The target is UreE, a urease accessory protein from Gammaproteobacteria that helps deliver nickel to urease. The sequence used may represent just one domain of it.

Target sequence: MLEIYEVIPAQEMQNKQTQLTVELRFDERQKSRHKTQTTCGKDLGWFIERGYVLAHGEGLQSKCGEIITVVAAKESVSEVTAENTHQLMRAAYHLGNRHVPLQVDPTKLAYLHDHVLDDMVRGLGLTVTAAQAPFTPESGAYHGTTGHGGGHSHSHGHSHDHHHDHSH

The site is a group of strands and loops where a hydrophobic patch, made of Tyr5, Phe47 and Ile48, lies among charged residues, including Glu6, Arg33, Arg50 and Lys63. The binder is a 71-residue miniprotein with three helices.

Starting sequence: MTVEERMDELEDILLAAIQESRRRGDPEAADQFAALLVPLMDDGLTDAQLMAHHGPAMRFVREWRRREGLQ

Backbone model:
């Protein structure tokens, strides 16, 4: 088993060559202790600080120096589109108030599939479409977490809830 | 403290010890801590097995931290 005790931030991965990848759903990227397999079937396990969220494009460095690239897996998401940008901005505001992990793209929003949220967003007059796609939500600065590559947040874990796995 | 909470604490302490021993250039110590940490990923351990592991592992890491001048 490849043993991981350190994460390489995505910006430091640009000058590294790696042949190993692991595809992870958002719920897996939030785990501080997890055992899984690379895409080629090698066993790996990571042990990282609680509250750290693995980002797409980061590296998991094994104790032997192998580097595994984190790839956001395709998963069930709801994609939100609208006729104009103002409607998307208003939807992002309302979803943010509910502390929804939210991906913000230039012409769409996305969140993990949820019928209740879908109904709310459709009630605001926007279009919601089911999709299978990588989910890369905004870093949770407004949630008291940093979600940064390689960095620890403070607050770190936030605030006063260090061992709470809030988005679990 | 529950068994789960005690094991979470032990895992956090073992991870910190692995990282610190690697920073100090002591890969042998890091391997000893990893040998205590990695088996805890198995879901098949009973509470009695976890607690039998917890005491000796906690003493080992605390003795190492004391020798190294760590808290």
């Amino acid at each position: 088993m490849l043993e991981i005790y350190e994460v390489i931030p995505a910006q430091e991965m640009q000058n590294k060559q790696t042949q190993l990848t692991v595809e992870l759903r958002f719920d897996e990227r939030q785990k501080s202790r997890h055992k899984t397999q690379t895409t080629c079937g090698k066993d790996l396990g990571w042990f990282i600080e609680r509250g750290y969220v693995l980002a797409h494009g980061e590296g998991l460095q094994s104790k032997c120096g192998e580097i595994i690239t984190v790839v956001a897996a395709k998963e069930s998401v709801s994609e939100v589109t609208a006729e104009n940008t103002h409607q998307l901005m208003r939807a992002a505001y309302h979803l943010g108030n509910r502390h929804v992990p939210l991906q913000v793209d230039p012409t769409k929003l996305a969140y993990l599939h949820d019928h209740v949220l879908d109904d709310m967003v459709r009630g605001l007059g926007l279009t919601v479409t089911a999709a299978q796609a990588p989910f890369t939500p905004e870093s949770g600065a407004y949630h008291g977490t940093t979600g940064h590559g390689g960095g620890h947040s403070h607050s770190h874990g936030h605030s006063h809830d260090h061992h709470h796995d809030h988005s679990h | 403290m529950t068994v789960e909470e005690r094991m979470d604490e032990l895992e956090d302490i073992l991870l910190a010890a692995i990282q610190e021993s690697r920073r100090r250039g002591d890969p042998e110590a890091a391997d000893q801590f990893a040998a205590l940490l990695v088996p805890l990923m198995d879901d098949g351990l009973t509470d009695a097995q976890l607690m039998a592991h917890h005491g000796p592992a906690m003493r080992f890491v605390r003795e190492w931290r004391r020798r190294e001048g760590l808290q």

A structure prediction model supplies every structure and every effect on binding described here, so none is a measurement. Each trial is compared with the reference, the best design so far, which at first is the starting design.

## Trial 1: Positions 22 and 31

What happens when the binder changes arginine 22 to valine and aspartate 31 to threonine? Predicted affinity falls sharply. In the reference, Arg22 rests against the target's Lys63 and Asp31 forms a salt bridge with it. The variant cannot be placed reliably, perhaps because the short, neutral replacements give up this hold.

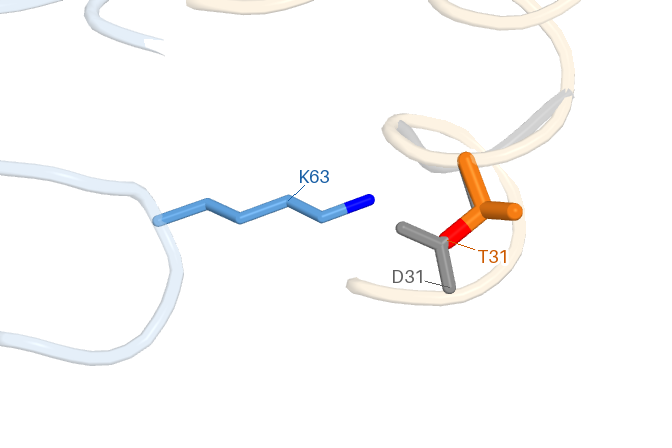
Aspartate 31 to threonine near target Lys63, overlaid on the reference pose, with the old side chain gray, the new one orange and target residues blue. Throughout, dashed lines are the polar contacts of just the one model drawn; only those that persist from model to model count as bonds in the text.

## Trial 2: Positions 8 and 15

How does helix 1 take aspartate 8 to glutamine and leucine 15 to histidine? The result is a large predicted loss, with no dependable binding pose. Asp8 pairs with the target's Arg50, while Leu15 covers its Tyr5, Phe47 and Ile48. Removing a charge and putting a polar ring on a greasy patch could each be costly.

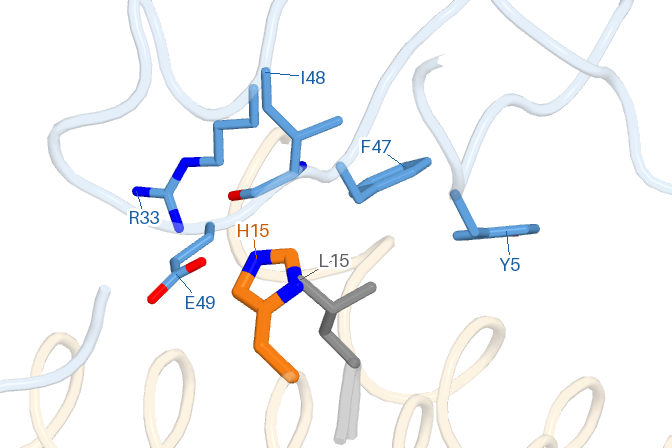
Leucine 15 to histidine near target Tyr5, Phe47 and Ile48.

## Trial 3: Positions 11 and 12

What about glutamate 11 to aspartate with aspartate 12 to arginine? This variant is expected to be a much weaker binder, and its placement is uncertain. Both original acids form salt bridges with the target's Arg33 and Arg50, so an arginine at position 12 probably meets repulsion.

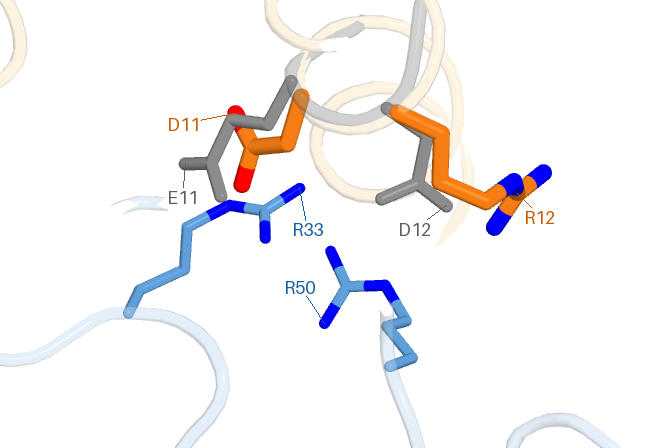
Glutamate 11 to aspartate and aspartate 12 to arginine, overlaid near target Arg33 and Arg50.

## Trial 4: Positions 11, 15 and 37

What if glutamate 11 to aspartate comes with leucine 15 to phenylalanine and leucine 37 to phenylalanine? Predicted affinity rises, and this design becomes the reference.

The binder shifts on the site. Its shorter Asp11 keeps the salt bridge to target Arg33, loses the one to Arg50, and lies against both arginines and Phe47. Phe15 trades target Tyr5 for Glu49 while still covering Phe47 and Ile48, and Phe37 reaches target Arg33 as well as Phe47. The binder's Leu14 and Ile18 also meet Phe47 as Val38 leaves it. Fuller burial of that ring may explain the gain, though no single change can claim it.

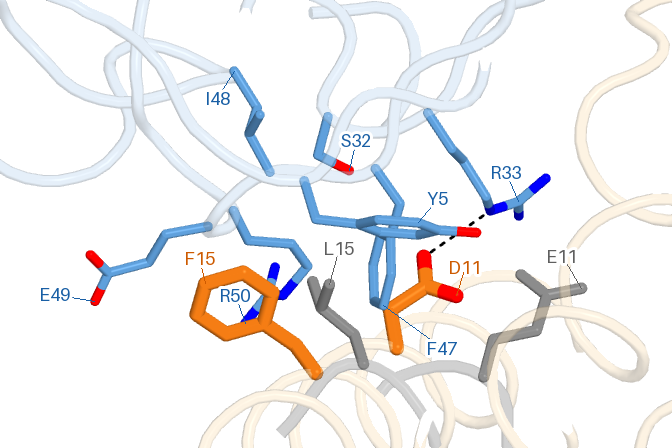
Leucine 15 to phenylalanine and glutamate 11 to aspartate near target Arg33, Phe47, Ile48 and Arg50.

## Trial 5: Positions 29 and 30

Do alanine 29 to glycine and alanine 30 to tyrosine make a difference? They are predicted to destabilize the complex greatly, leaving no clear pose. Neither alanine touches the target consistently, so contacts do not explain this. Glycine may loosen helix 2.

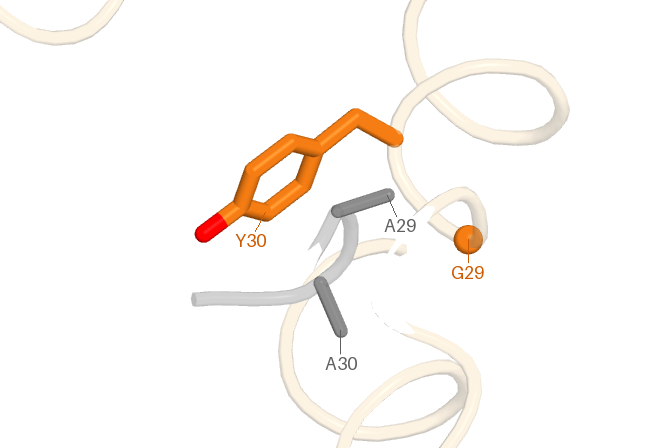
Alanine 29 to glycine and alanine 30 to tyrosine on the reference pose, with no target residue close enough to draw.

## Trial 6: Positions 8, 37 and 42

What follows from aspartate 8 to leucine, phenylalanine 37 to tyrosine and aspartate 42 to valine? Predicted affinity falls steeply, and the binder finds no convincing seat. The changes remove the acids that pair with target Arg50 and Lys35 and add a hydroxyl to the ring beside target Arg33 and Phe47. Any of these could contribute.

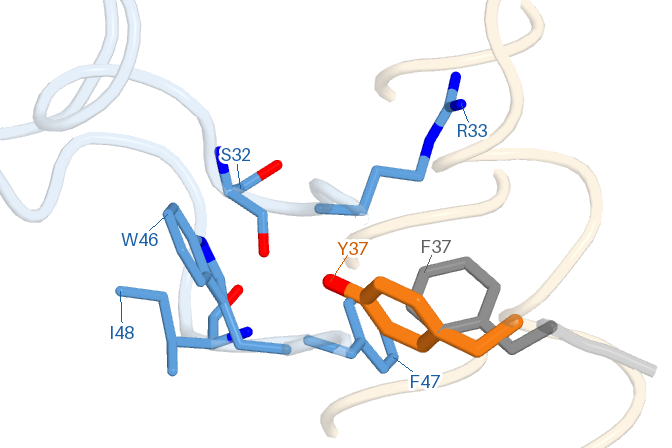
Phenylalanine 37 to tyrosine, overlaid near target Arg33 and Phe47.

## Trial 7: Positions 30, 37 and 65

How do alanine 30 to tyrosine, phenylalanine 37 to leucine and arginine 65 to leucine fare together? They bring a large predicted loss and an unresolved pose. Of the original residues, only Phe37 steadily contacts the target, at Arg33 and Phe47. Leucine may cover less of that surface here, but its effect is not isolated.

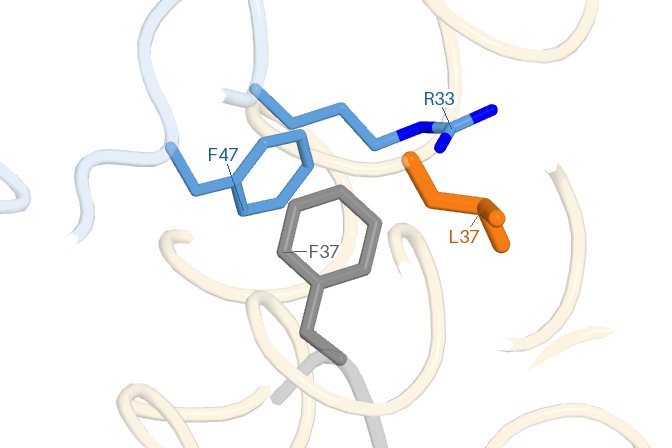
Phenylalanine 37 to leucine, overlaid near target Arg33 and Phe47.

## Trial 8: Positions 4, 20 and 37

And glutamate 4 to glutamine, glutamate 20 to arginine and phenylalanine 37 to leucine? Again a far weaker binder is expected, with no trustworthy placement. The same ring is removed, and neither glutamate has a regular target partner. The binder also becomes more positive, which may suit this arginine-rich site poorly.

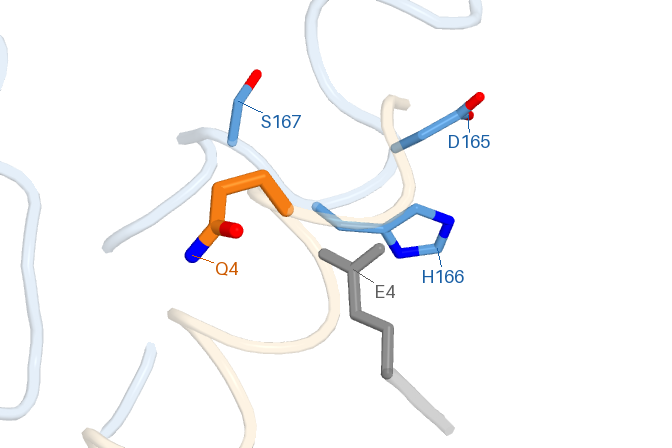
Glutamate 4 to glutamine, overlaid near target Asp165, His166 and Ser167.

## Trial 9: Positions 51 and 54

What do methionine 51 to phenylalanine and histidine 54 to tyrosine do in helix 3? They are predicted to stabilize the complex, and both are carried forward.

Neither old residue holds a steady contact with the target, nor does Phe51, but the longer Tyr54 hydrogen bonds to target Arg33. As the pose shifts, binder Arg22 pairs with target Glu6 and binder Leu40 meets target Phe47, while some packing against the target's arginines is lost. The new hydrogen bond plausibly helps, although Phe51 could act through the fold.

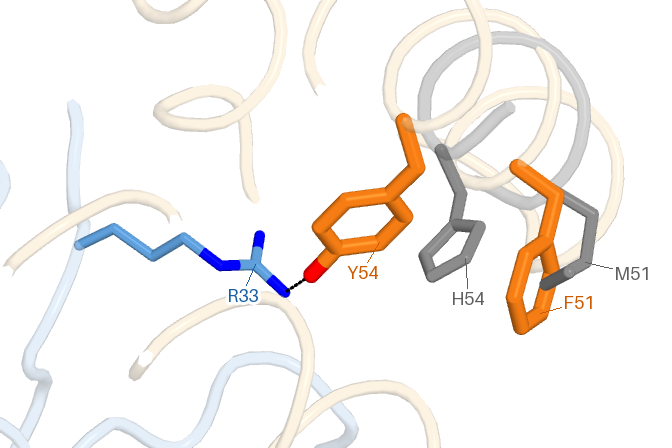
Histidine 54 to tyrosine and methionine 51 to phenylalanine with target Arg33, the old binder overlaid on the new pose.

## Trial 10: Positions 11 and 41

What comes of aspartate 11 to asparagine and methionine 41 to leucine? Predicted affinity falls a long way, and the pose becomes doubtful. Asparagine lacks the charge for Asp11's salt bridge to target Arg33. Met41 lies against target Tyr5, Gly45 and Trp46 and shares a backbone hydrogen bond with Lys35, a fit that branched leucine may not reproduce.

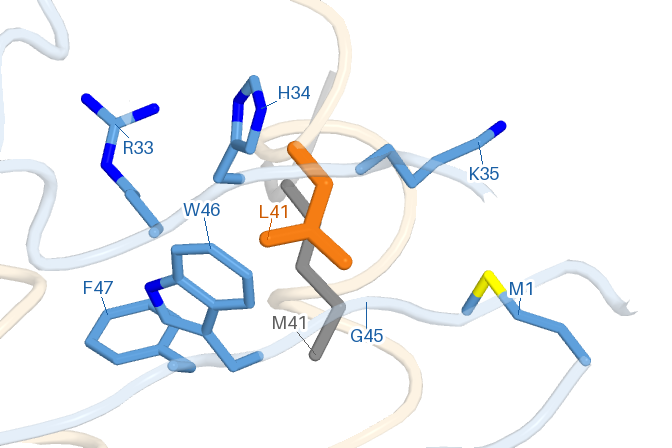
Methionine 41 to leucine, overlaid near target Lys35, Gly45 and Trp46.

## Trial 11: Positions 11, 15 and 19

Where do aspartate 11 to glutamine, phenylalanine 15 to leucine and glutamine 19 to arginine lead? They lead to a large predicted loss.

The new contacts look attractive. Gln11 hydrogen bonds to target Ser32, Arg33 and Ile48, Leu15 keeps the partners of Phe15, and Arg19 adds salt bridges to target Glu6 and Glu49. In the shifted pose, however, binder positions 8, 11 and 22 lose their salt bridges to target Arg50, Arg33 and Glu6, respectively. Those pairings may matter more than the ones gained.

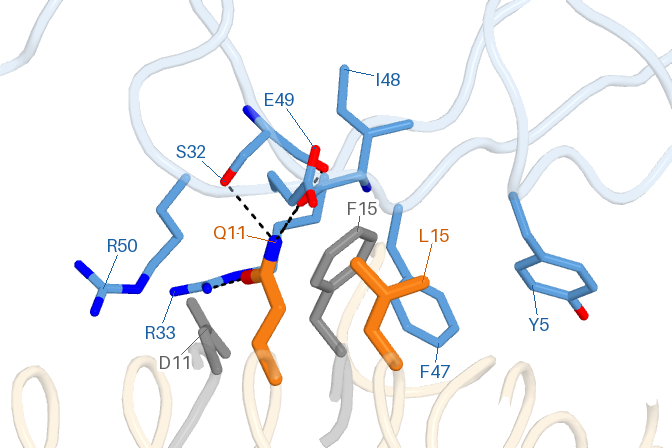
Aspartate 11 to glutamine and phenylalanine 15 to leucine near target Ser32, Arg33, Phe47 and Ile48.

## Trial 12: Positions 11, 15 and 38

What if aspartate 11 to glutamine joins phenylalanine 15 to lysine and valine 38 to tyrosine? The set is predicted to destabilize the complex severely, and no reliable pose emerges. The acid facing target Arg33 disappears, and lysine brings a charge to target Phe47 and Ile48. Tyrosine may also crowd the spot where Val38 meets target Met1 and Glu3.

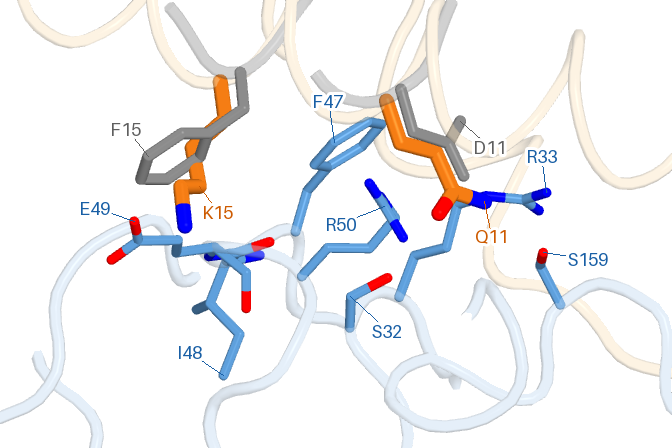
Phenylalanine 15 to lysine and aspartate 11 to glutamine, overlaid near target Arg33, Phe47 and Ile48.

## Trial 13: Positions 4, 8 and 50

How does the design respond to glutamate 4 to tyrosine, aspartate 8 to tyrosine and leucine 50 to glutamine? It is expected to be a much weaker binder. In a shifted pose, Tyr4 grazes target His162, and Gln50 hydrogen bonds to target Arg33, which leucine only brushes. Tyr8 still leans on target Arg50 but cannot form a salt bridge, a likely cost.

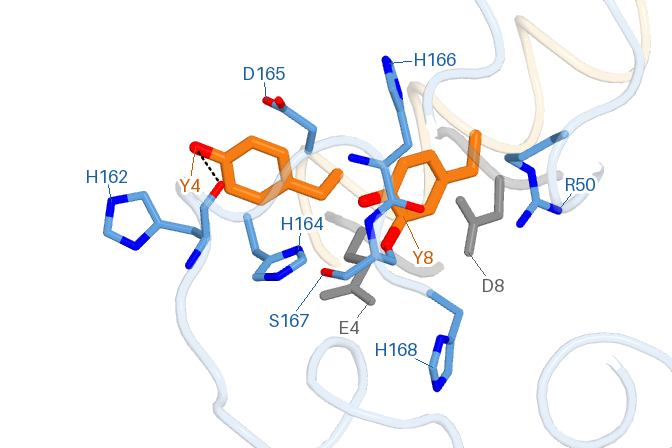
Aspartate 8 to tyrosine and glutamate 4 to tyrosine near target Arg50 and His162.

## Trial 14: Positions 19 and 46

What is the effect of glutamine 19 to tyrosine with threonine 46 to leucine? Predicted affinity falls heavily, leaving the placement unsure. Gln19 hydrogen bonds to the backbone of target Tyr5, which a rigid ring may be unable to do. Thr46, in a binder loop, has no lasting target contact.

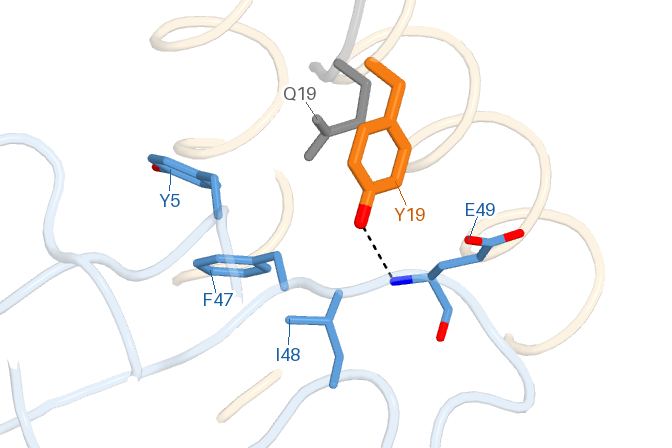
Glutamine 19 to tyrosine near target Tyr5 and Glu49.

## Trial 15: Positions 4 and 22

What about glutamate 4 to glutamine and arginine 22 to lysine? The pair gives a predicted gain and enters the reference. Lys22 keeps the salt bridge to target Glu6 but gives up arginine's contact with target Tyr5, which the binder's Ala34 now touches. Slimmer lysine may leave helix 2 room to settle. Position 4 has no steady contact either way, though its lost charge could matter.

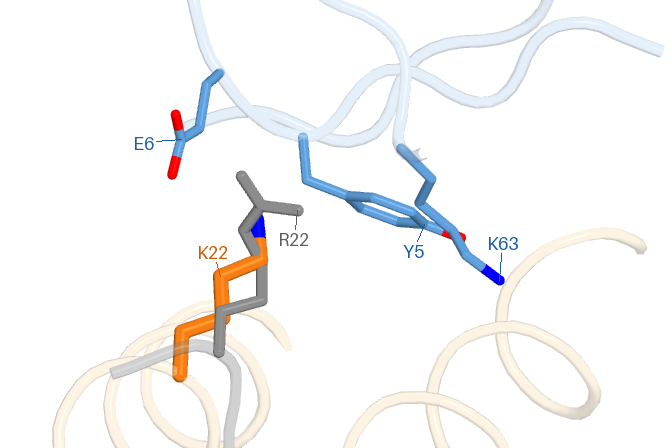
Arginine 22 to lysine near target Tyr5, Glu6 and Lys63.

## Trial 16: Positions 6, 9 and 37

How do arginine 6 to isoleucine, glutamate 9 to arginine and phenylalanine 37 to leucine turn out? They are predicted to destabilize the complex greatly, with no settled pose. Phe37 sits against target Phe47, whereas Arg6 and Glu9 lack consistent target partners and could matter through the binder's own structure.

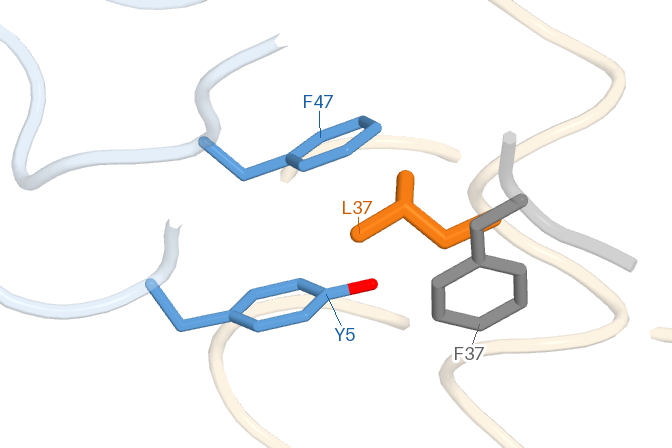
Phenylalanine 37 to leucine near target Tyr5 and Phe47.

## Trial 17: Positions 9 and 37

What happens with only glutamate 9 to arginine and phenylalanine 37 to leucine? The predicted loss is still large and the pose still uncertain, so the change at position 6 is not needed for the drop. Either the charge reversal or altered packing against target Phe47 may be responsible.

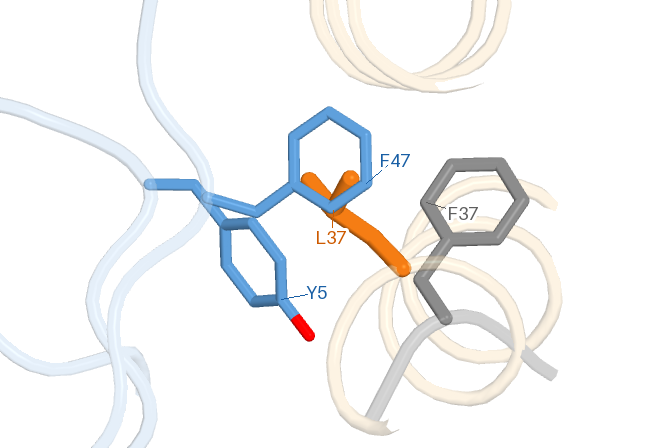
Phenylalanine 37 to leucine, overlaid near target Tyr5 and Phe47.

## Trial 18: Positions 30, 37 and 55

What results from alanine 30 to tyrosine, phenylalanine 37 to leucine and glycine 55 to aspartate? This design is expected to be a stronger binder and becomes the reference.

Tyr30 reaches target Lys63, which alanine does not, and Leu37 touches target Tyr5 as well as Phe47. Binder Asp8 and Asp11 add contacts with target Arg50. Asp55 has no steady partner on the target, but replacing glycine may firm up helix 3, and its charge may suit the basic site. The changes at positions 30 and 37 also appear together in trial 7, so their value seems to depend on the surrounding sequence.

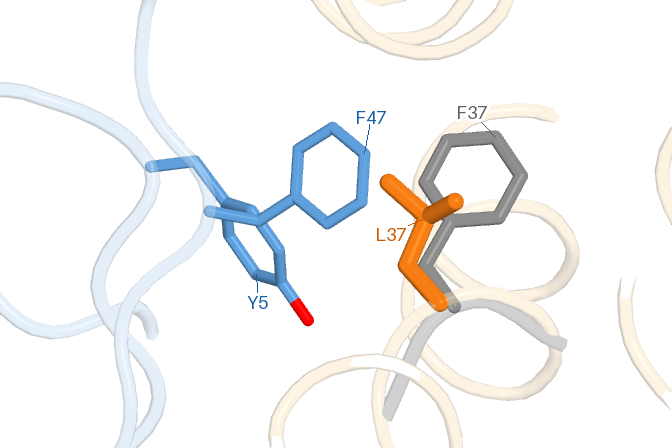
Phenylalanine 37 to leucine near target Tyr5 and Phe47, the old binder overlaid on the new pose.

## Trial 19: Positions 8 and 44

What do aspartate 8 to glutamine and glycine 44 to threonine bring? Predicted affinity falls sharply. Gln8 still touches target Arg50 but loses the salt bridge and backbone hydrogen bond, and binder Asp11 slips off target Phe47 as the pose shifts. The missing charge is a likely cause, though Thr44, without a steady target contact, might strain its loop.

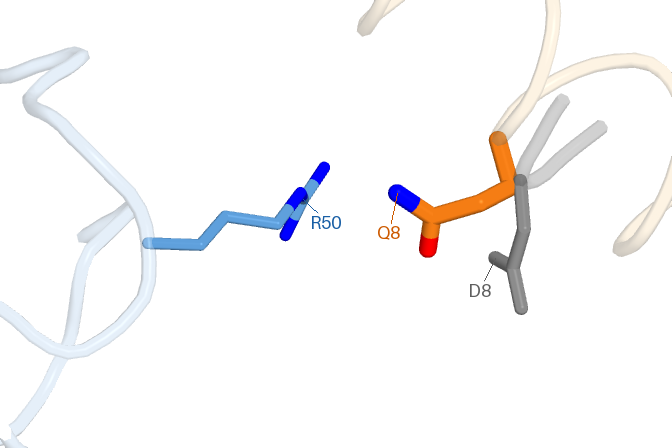
Aspartate 8 to glutamine near target Arg50, the old binder overlaid on the new pose.

## What the predictions favor

The best design comes from trial 18 and is expected to be a much stronger binder than the start. It differs by Gln4, Asp11, Phe15, Lys22, Tyr30, Phe51, Tyr54 and Asp55, with position 37 back at leucine.

Final sequence: MTVQERMDELDDILFAAIQESKRRGDPEAYDQFAALLVPLMDDGLTDAQLFAHYDPAMRFVREWRRREGLQ

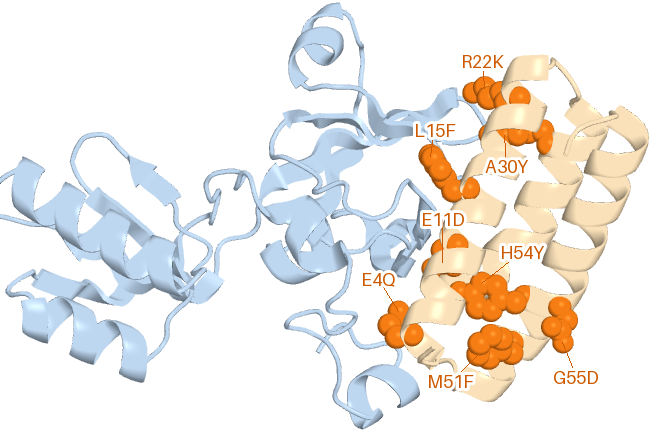
The final complex, with the target pale blue, the binder pale orange and side chains that differ from the start as orange spheres.

The predictions favor acids at binder positions 8, 11 and 12, facing the target's Arg33 and Arg50. Beside them, they favor hydrophobic side chains at 14, 15, 18, 37, 40 and 41 over the target's Tyr5 and Phe47. Position 15 suits phenylalanine, while 37 takes leucine or phenylalanine depending on context.

Around the rim, the favored design offers Gln19 to the backbone of target Tyr5, a positive residue at 22 to target Glu6, Tyr30 and Asp31 to target Lys63, and Tyr54 to target Arg33.

The predictions argue against neutralizing or reversing the interface acids of helix 1, putting polar or charged residues at 15, and adding arginine in place of the binder's acids. Because every trial combines changes, these preferences are patterns across designs, and those that recur deserve the most weight.